# Minibinder Design Against a Phosphoribosyltransferase

The target is a phosphoribosyltransferase, and the sequence shown may be only one domain of it.

Target sequence: MNWKIECDALFDPEWFTISQMIMEVSQPFREAHGVPRGGVKLGNLLKQYGTKKEEDPICIIDDVLTTGGSMIEYAETEFENENVIGWVVFARTQLPQWVDALFRMPYIDEEGRIVKMIGINS

Starting binder, the first template: NSFADMFIMYLAVMSVFDAIEKKGEEYVSDEIYKKLAELLEAVDNDDVERVIKLADEIKRLLQ

This is the structural model for those sequences.
């Protein structure tokens, strides 16, 4: 049992605010699932907003996207053949097409150009 | 606390790009471009103090 994680989720107003920012703009999702370990706190907060409708996608959550590999692996492993969407708080690079972010860091592409927007399909 | 560090770095970086947008991209010299690359490397290294320092330097160069 992890008392710190559970207590932090209940009494962390910053994470609650982040969850509300996501809910303001997100499409409906059936269930919310956080990628261990960084996504668990936010995923738990978003669980209450799951519609439980089969037509709605599974929402996969992480706190920071660096490569997206953890989210892709989680989706393929736990939700193979499901319709999925994704949410992260910070994206440090180009988002997978099915993932959206609240805060997109600029990055430098392979050609040395500075890119101010990281992902196209939100 | 690493979340707070990410948010601090995000705000610093965004303040630089806001300054560039207000000034105009044509004013981004080779010197500023090099410092932008260093700034983004500092973000990747989670070097919060260096991110803040570089952000301030770039904004001064854009004045």
């Amino acid at each position: 049992m992890n008392w710190k994680i559970e207590c932090d989720a209940l009494f962390d107003p910053e994470w609650f605010t982040i969850s509300q920012m996501i809910m303001e703009v997100s499409q409906p999702f059936r269930e919310a699932h956080g990628v261990p370990r960084g996504g668990v706190k936010l995923g738990n907060l978003l669980k209450q907003y799951g519609t439980k409708k089969e037509e709605d996608p599974i929402c996969i959550i992480d706190d920071v996207l660096t490569t997206g590999g953890s989210m892709i692996e989680y989706a393929e492993t736990e939700f193979e053949n499901e319709n999925v969407i994704g949410w992260v708080v910070f994206a440090r690079t180009q988002l997978p097409q099915w993932v959206d972010a609240l805060f997109r860091m600029p990055y430098i592409d392979e050609e040395g150009r500075i890119v101010k927007m990281i992902g196209i399909n939100s | 606390n690493s979340f707070a560090d990410m948010f601090i770095m995000y705000l610093a970086v965004m303040s630089v790009f806001d300054a560039i947008e207000k000034k105009g991209e044509e004013y981004v010299s080779d010197e500023i471009y090099k410092k932008l690359a260093e700034l983004l490397e500092a973000v990747d290294n989670d070097d919060v103090e260096r991110v803040i320092k570089l952000a301030d330097e770039i904004k001064r160069l854009l004045q």

Every structure, contact and ranking on this page was computed; none has been checked by experiment, so whether any of these designs really binds is unknown.

## 1. Y10L

This edit replaced Tyr10, in the binder's first helix, with leucine. In the template, the tyrosine ring packed against Phe90, Phe103 and Met105 of the target, a patch made largely of aromatic and other nonpolar side chains.

The mutant was predicted to be deleterious, and the template was kept. Leu10 had no reliably modelled contacts to compare with the old ones. A likely reason is that leucine, though nonpolar, has no aromatic ring to set against the two target phenylalanines.

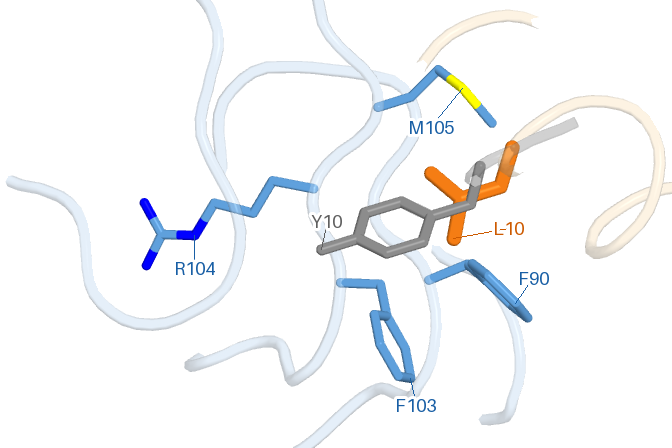
Close-up of Y10L, with the old tyrosine in gray, the new leucine in orange and target residues Phe90, Phe103, Arg104 and Met105 in blue. Throughout, dashed lines are the polar contacts of just the one model drawn; the text follows the consensus of the predictions, so the two can differ.

## 2. Y33H

Tyr33 sits in the binder's second helix. Its side chain hydrogen-bonded to the backbone of target Gly112 and packed on target Ile114. The edit put histidine there, a smaller ring that is more polar.

The calculation called this edit neutral, and it was not carried forward. His33 kept only a marginal contact with Ile114, and the hydrogen bond to Gly112 was gone. The contacts alone don't explain why such a loss cost nothing; perhaps Tyr33 contributed little to predicted affinity in this template.

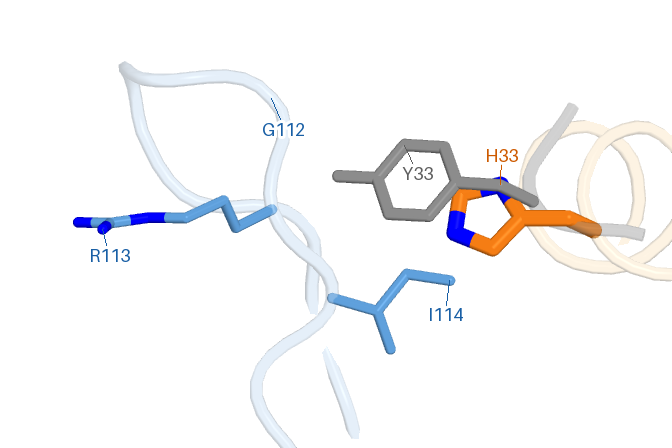
Close-up of Y33H with target residues Gly112, Arg113 and Ile114.

## 3. F3I, M6I, F7Y and D44Y

Three of these edits fell in the first helix. Phe3 packed on Trp15, Ile18, Val89 and Phe90 of the target, Met6 on Phe90 and Arg92, and Phe7 on Phe90 and Phe103. The fourth was in the second helix, where Asp44 had only a slight contact with target Arg92. Isoleucine replaced Phe3 and Met6, while tyrosine replaced Phe7 and Asp44.

Together they were disfavored by the calculation, so the template did not change. None of the new side chains could be placed against the target with confidence. The two isoleucines gave up an aromatic ring and a long, flexible chain, and D44Y removed a negative charge near an arginine. Any of these may have hurt, but the mutant can't say which did.

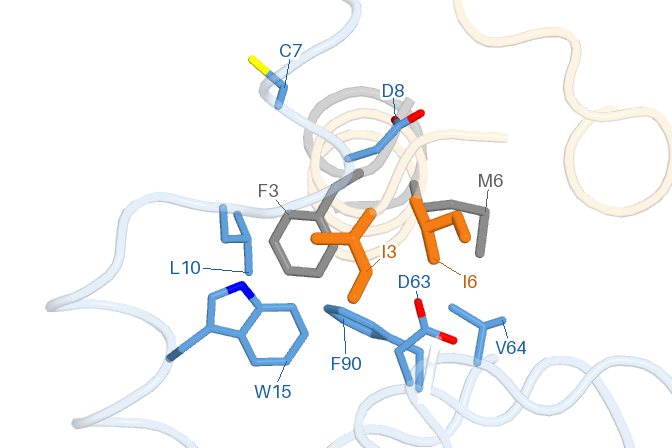
Close-up of F3I and M6I with target residues Cys7, Asp8, Leu10, Trp15, Asp63, Val64 and Phe90.

## 4. A37G

Ala37 lies in the second helix, one turn along from Tyr33. Its small methyl side chain made only a slight contact with target Ile108. The edit to glycine removed even that methyl group.

Predicted affinity stayed about where it was, and the alanine was retained. Gly37 still came near Ile108, just as marginally as before. The probable reason is simple: alanine had so little side chain at the interface that there was little to lose.

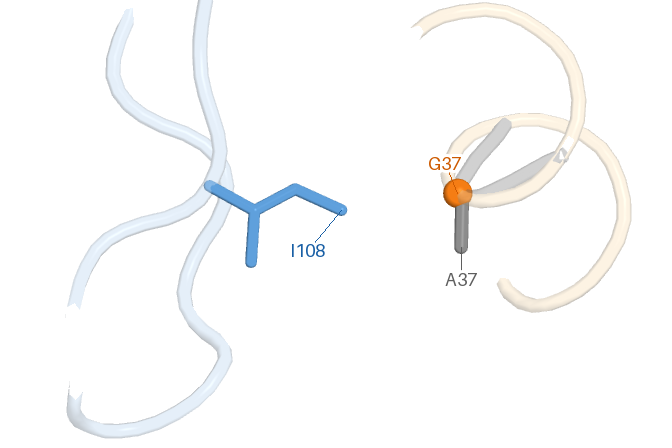
Close-up of A37G with target residue Ile108.

## 5. A37Y

The same alanine, with its slight contact to target Ile108, was next replaced by tyrosine, which is far larger and carries both an aromatic ring and a hydroxyl group.

This edit was predicted to be beneficial, and the mutant became the new template. Tyr37 packed firmly on Ile108. Elsewhere, the binder's Asp18 and Glu21 formed salt bridges with target Lys116, and Ile20 packed on target Ile114. In exchange, Phe17 let go of Lys116 and Leu40 let go of Pro106. The likeliest gain is the added nonpolar surface against Ile108, with the new salt bridges possibly helping.

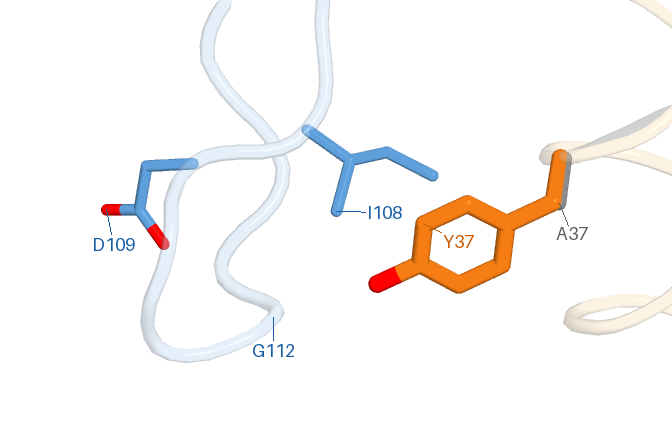
Close-up of A37Y, with the old binder laid onto the new pose, and target residues Ile108, Asp109 and Gly112.

## 6. Y10I

This edit returned to Tyr10, which in the current template packed on target Phe90, Phe103, Arg104 and Met105. Isoleucine is nonpolar too, but it is smaller, branched and not aromatic.

The mutant ranked far lower, and Tyr10 stayed. Ile10 had no dependable contacts in the model. As with leucine at this position, the missing aromatic ring is the plainest explanation: a greasy side chain alone did not seem to be enough beside Phe90 and Phe103.

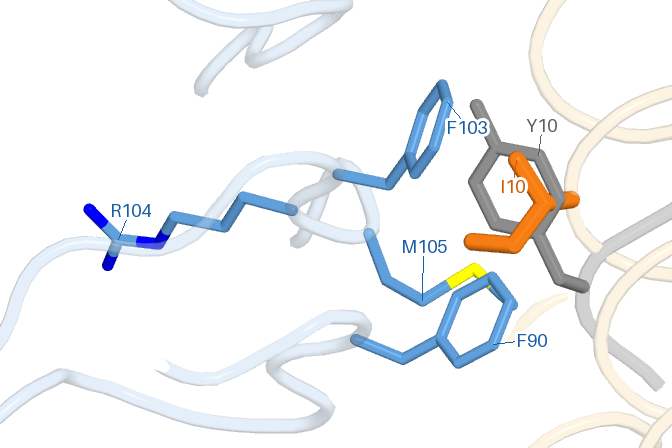
Close-up of Y10I with target residues Phe90, Phe103, Arg104 and Met105.

## 7. F3M

Phe3, near the start of the first helix, packed on target Trp15, Ile18 and Phe90. Methionine keeps the nonpolar character but swaps a rigid ring for a flexible chain.

Predicted affinity increased greatly, and methionine was carried forward in the new template. Met3 packed on Trp15, Val89 and Phe90. Farther along, Tyr37 gained packing on target Gly112 and a side-chain hydrogen bond to that residue's backbone, and Phe17 regained Lys116. The salt bridges from Asp18 and Glu21 to Lys116 disappeared, as did Ile20's packing on Ile114. Methionine's flexibility may have suited this nonpolar pocket, but the contacts at position 3 changed too little to account for so large a gain.

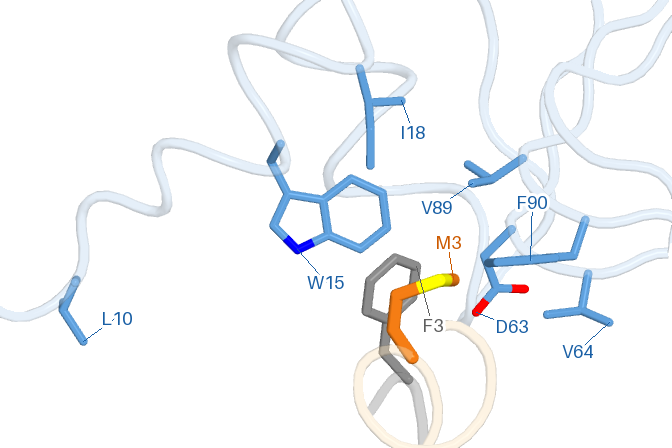
Close-up of F3M with target residues Leu10, Trp15, Ile18, Asp63, Val64, Val89 and Phe90.

## 8. L40N

Leu40, in the second helix, packed on target Pro106, Tyr107, Ile108 and Ile114. The edit to asparagine exchanged a nonpolar side chain for a polar amide.

It was predicted to be strongly harmful, and the leucine remained. The binder was modelled in a different place on the target: Asn40 now packed on Met1 and Trp3 and hydrogen-bonded to the backbone of Asn2. Placing a polar group among mostly nonpolar neighbors, with the rest of the template unchanged, probably weakened the original arrangement.

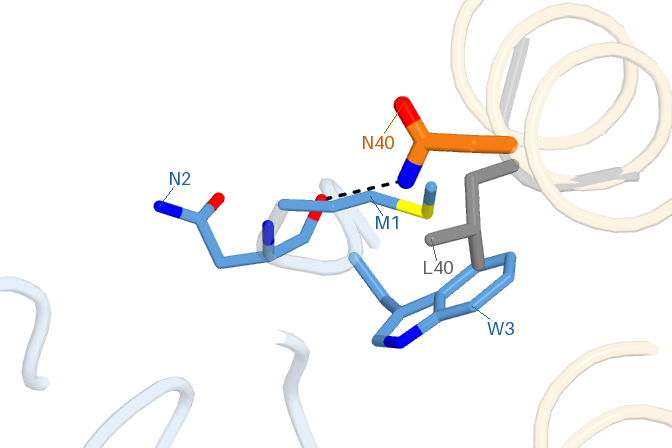
Close-up of L40N, with the old binder laid onto the new pose, and target residues Met1, Asn2 and Trp3.

## 9. F7L, Y10T, V43Y and D46S

In the first helix, Phe7 packed on target Ile18, Phe90 and Phe103, and Tyr10 on Phe90, Phe103, Arg104 and Met105. Near the end of the second helix, Val43 packed on Met105 and made a hydrogen bond to Arg92 through its own backbone. In the loop that follows, Asp46 held Arg92 in a salt bridge. The edits put leucine at 7, threonine at 10, tyrosine at 43 and serine at 46.

This mutant ranked far below the template, which was left as it was. The binder shifted on the target. Leu7 kept Phe90 and Phe103, Thr10 kept all its partners but Arg104, and Tyr43 kept Met105 but not the hydrogen bond to Arg92. Ser46 had no lasting contact. Losing an aspartate opposite an arginine is a plausible cost, as is losing aromatic rings, but the four edits can't be separated.

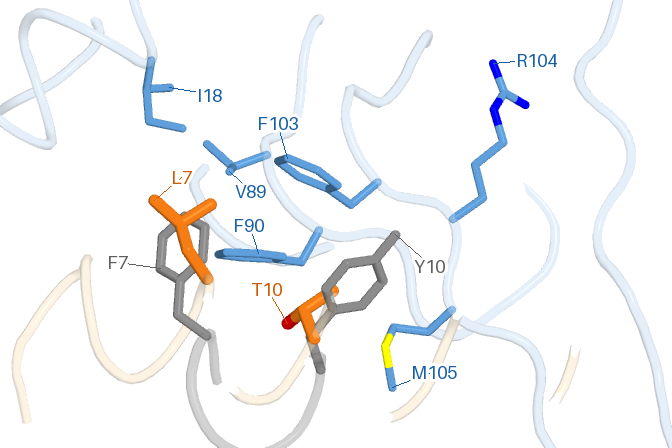
Close-up of F7L and Y10T with target residues Ile18, Val89, Phe90, Phe103, Arg104 and Met105.

## 10. M3V, V13I, V43D and D46E

Met3 packed on target Trp15, Val89 and Phe90, and Val13, also in the first helix, on Met105 and Pro106. Val43 packed on Met105 and hydrogen-bonded to Arg92 through its backbone, while Asp46 formed its salt bridge with Arg92. The edits brought in valine at 3, isoleucine at 13, aspartate at 43 and glutamate at 46.

The calculation strongly disfavored the combination, and none of it was kept. No new side chain had a trustworthy placement. V43D put a charge where a nonpolar side chain had met Met105, and M3V shortened a long side chain; either could have contributed, but neither was tested alone here.

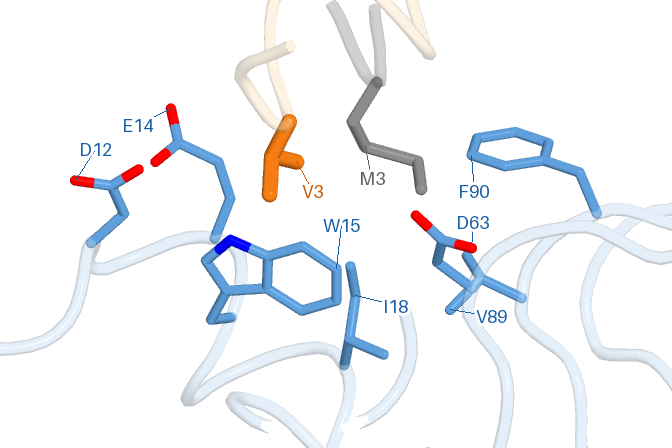
Close-up of M3V with target residues Asp12, Glu14, Trp15, Ile18, Asp63, Val89 and Phe90.

## 11. F17I, Y33A, Y37F and L40V

Phe17, late in the first helix, packed on target Pro106, Ile114 and Lys116. The other edits were in the second helix. Tyr33 packed on Ile114; Tyr37 packed on Ile108, Gly112 and Ile114 and hydrogen-bonded to the backbone of Gly112; and Leu40 packed on Pro106, Tyr107, Ile108 and Ile114. Isoleucine, alanine, phenylalanine and valine took their places, in that order.

Predicted affinity decreased sharply, so the template stood. Ile17 kept only Lys116, Ala33 touched nothing steadily, Phe37 kept only Ile108, and Val40 kept Ile108 and Ile114. The binder's Val13 also lost Met105. Every edit removed size or a hydroxyl group, and the thinner interface probably reflects that, though the blame can't be divided.

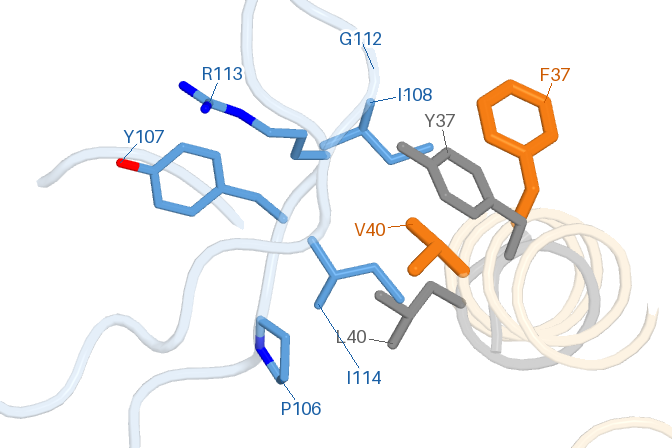
Close-up of Y37F and L40V with target residues Pro106, Tyr107, Ile108, Gly112, Arg113 and Ile114.

## 12. Y33W, Y37H, L40V and D46E

In the second helix, Tyr33 again started from packing on target Ile114, Tyr37 from packing on Ile108, Gly112 and Ile114 plus its hydrogen bond to the Gly112 backbone, and Leu40 from packing on Pro106, Tyr107, Ile108 and Ile114. Asp46, in the loop, paired with Arg92. The edits were to tryptophan, histidine, valine and glutamate.

The outcome was predicted to be strongly deleterious, and the template was retained. Trp33 found no steady partner, and His37 kept only Ile114. Val40, however, preserved all of leucine's contacts, and Glu46 kept the salt bridge while also packing on Arg92. The weakened contacts at 33 and 37 are therefore the more likely trouble, but this remains an inference from a mixed mutant.

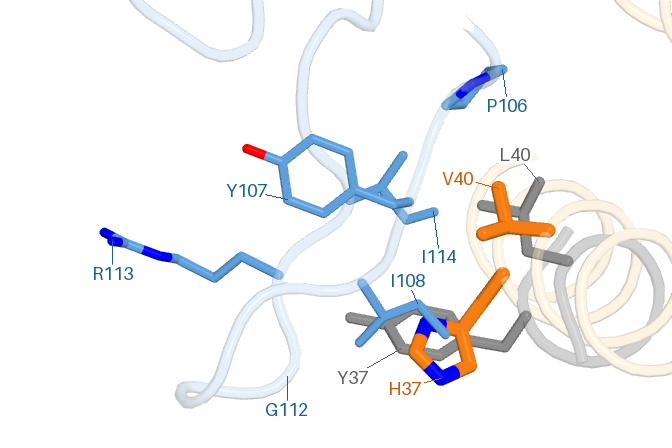
Close-up of Y37H and L40V with target residues Pro106, Tyr107, Ile108, Gly112, Arg113 and Ile114.

## 13. L11G

Leu11 is in the first helix, beside Tyr10 in sequence, but it had no steady contact with the target. The edit to glycine removed its whole side chain.

The mutant was predicted to be neutral, and leucine stayed. Gly11 had no steady target contact either, which probably explains the small effect. Tyr37 did lose its hydrogen bond to Gly112 and its packing on Ile114 in this model, a change the edit itself does not explain.

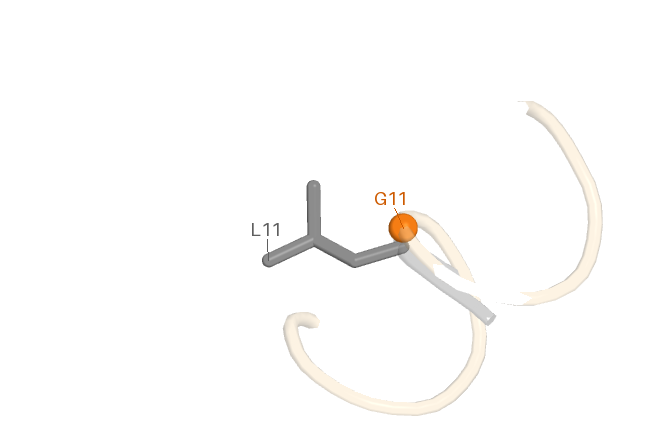
Close-up of L11G, where no target residue is close enough to be drawn.

## 14. Y10W

Here Tyr10, packed on target Phe90, Phe103, Arg104 and Met105, gave way to tryptophan, which is aromatic but bulkier.

The edit was predicted to be harmful, and tyrosine was kept. Trp10 still packed on Phe90, Phe103 and Met105, and its side chain hydrogen-bonded to the backbone of Arg104. Asp18 and Glu21 regained salt bridges with Lys116, and Val28 packed on Ile114, but Tyr37 lost its hydrogen bond to Gly112 and its packing on Gly112 and Ile114. The larger ring may have fitted less well, though the local contacts do not show it.

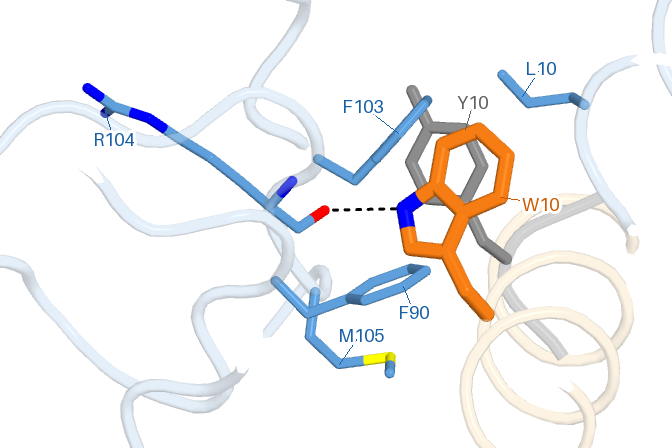
Close-up of Y10W with target residues Leu10, Phe90, Phe103, Arg104 and Met105.

## 15. M6E, Y33R, L40N and I52K

Met6, in the first helix, packed on target Phe90 and Arg92. In the second helix, Tyr33 packed on Ile114, and Leu40 on Pro106, Tyr107, Ile108 and Ile114. Ile52, in the third helix, had no steady target contact. The edits made these positions glutamate, arginine, asparagine and lysine, all polar or charged.

The set was favored by the calculation, and all four edits entered the new template. Glu6 formed a salt bridge with Arg92 and packed on Val64 and Phe90. Arg33 packed on Ile108 and hydrogen-bonded to the backbone of Gly112, as Asn40 did to that of Ile108. Lys52 remained clear of the target. Elsewhere, Glu21 paired with Lys116 and Ile20 packed on Ile114, while Tyr37 lost its packing on Gly112 and Ile114. The opposite charges of Glu6 and Arg92 offer a sensible reason for the gain, but the credit belongs to the group.

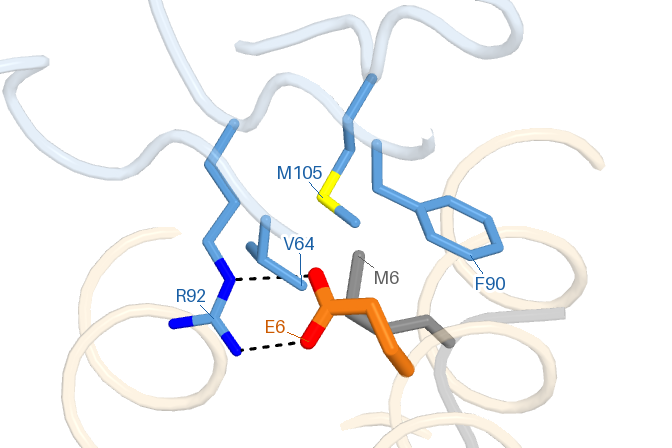
Close-up of M6E with target residues Val64, Phe90, Arg92 and Met105.

## 16. Y37L

In the new template, Tyr37 packed on target Ile108 and Asp109, and its side chain hydrogen-bonded to the backbone of Asp109 and Gly112. Leucine is nonpolar and cannot form such bonds through its side chain.

This edit lowered predicted affinity, and the tyrosine was retained. Leu37 still packed on Ile108, but its other contacts were gone. The loss of the hydroxyl group, and with it the hydrogen bonds, is the probable cause.

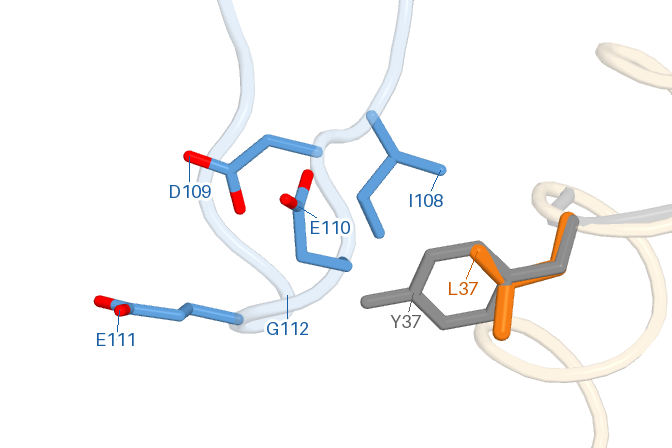
Close-up of Y37L with target residues Ile108, Asp109, Glu110, Glu111 and Gly112.

## 17. E6Q

Glu6 packed on target Val64 and Phe90 and formed a salt bridge with Arg92. Glutamine is nearly the same size but carries no charge, so this edit tested the charge almost by itself.

The mutant ranked lower, and Glu6 stayed in the template. Gln6 kept its packing on Val64 and Phe90 and made a hydrogen bond to Arg92 in place of the salt bridge. Nearby, Met3 exchanged a contact with Asp63 for one with Ile18. Since so much else was preserved, the missing negative charge opposite Arg92 is the likely reason.

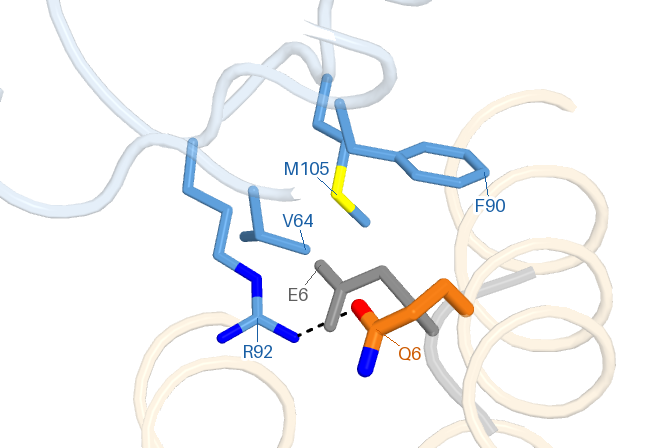
Close-up of E6Q with target residues Val64, Phe90, Arg92 and Met105.

## 18. Y10F

Tyr10 packed on target Phe90, Phe103 and Met105. Phenylalanine keeps the ring and removes only the hydroxyl group.

The edit was predicted to be harmless but no improvement, so tyrosine was kept. Phe10 packed on Phe90, Phe103, Arg104 and Met105. The aromatic ring appears to have done most of the work here, with the hydroxyl adding little.

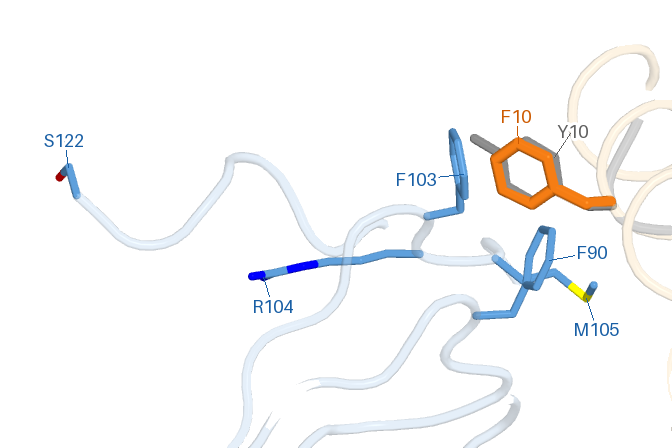
Close-up of Y10F with target residues Phe90, Phe103, Arg104, Met105 and Ser122.

## The final design

The highest-ranked design was the mutant from section 15, which combined F3M, M6E, Y33R, A37Y, L40N and I52K. Its predicted affinity was far better than that of the starting binder, and its interface was modelled with confidence.

Final binder sequence: NSMADEFIMYLAVMSVFDAIEKKGEEYVSDEIRKKLYELNEAVDNDDVERVKKLADEIKRLLQ

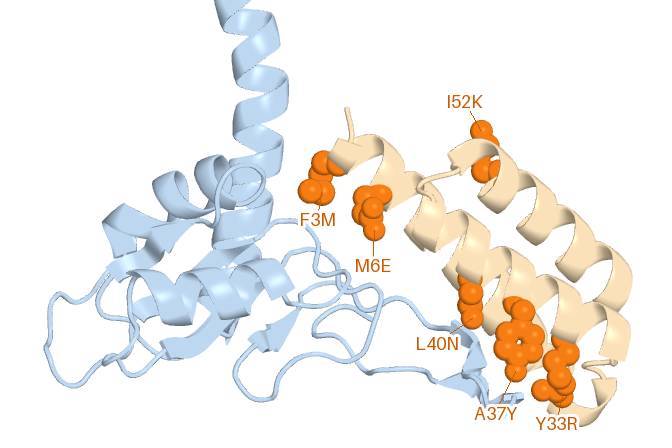
The whole final complex, with the target in pale blue, the binder in pale orange and the side chains that differ from the start as orange spheres.

## What this target wants from a binder

The predictions favored a first helix that set nonpolar side chains against Trp15, Phe90, Phe103 and Met105 of the target. Position 10 wanted an aromatic ring of moderate size: tyrosine and phenylalanine ranked alike, while leucine, isoleucine and tryptophan ranked lower. At position 3, methionine clearly outranked phenylalanine; isoleucine and valine appeared only in losing groups.

Position 6 favored a negative charge facing target Arg92, since glutamate outranked glutamine. Asp46 also paired with Arg92, and Val43 bonded to it through its backbone. Both seem worth keeping, but they were changed only within losing groups.

In the second helix, position 37 favored tyrosine, which offered a ring for Ile108 and a hydroxyl group for hydrogen bonds to the target's backbone. Alanine and leucine each ranked below it in direct comparisons. Position 40 depended on its surroundings: asparagine was strongly disfavored alone, yet belonged to the winning group. Arginine at 33 has the same shared credit, and the benefit of lysine at 52, away from the target, is unresolved.

The predictions advise against removing the ring at 10, the charge at 6 or the hydroxyl-bearing ring at 37, and against placing a polar residue at 40 without testing it in its full context.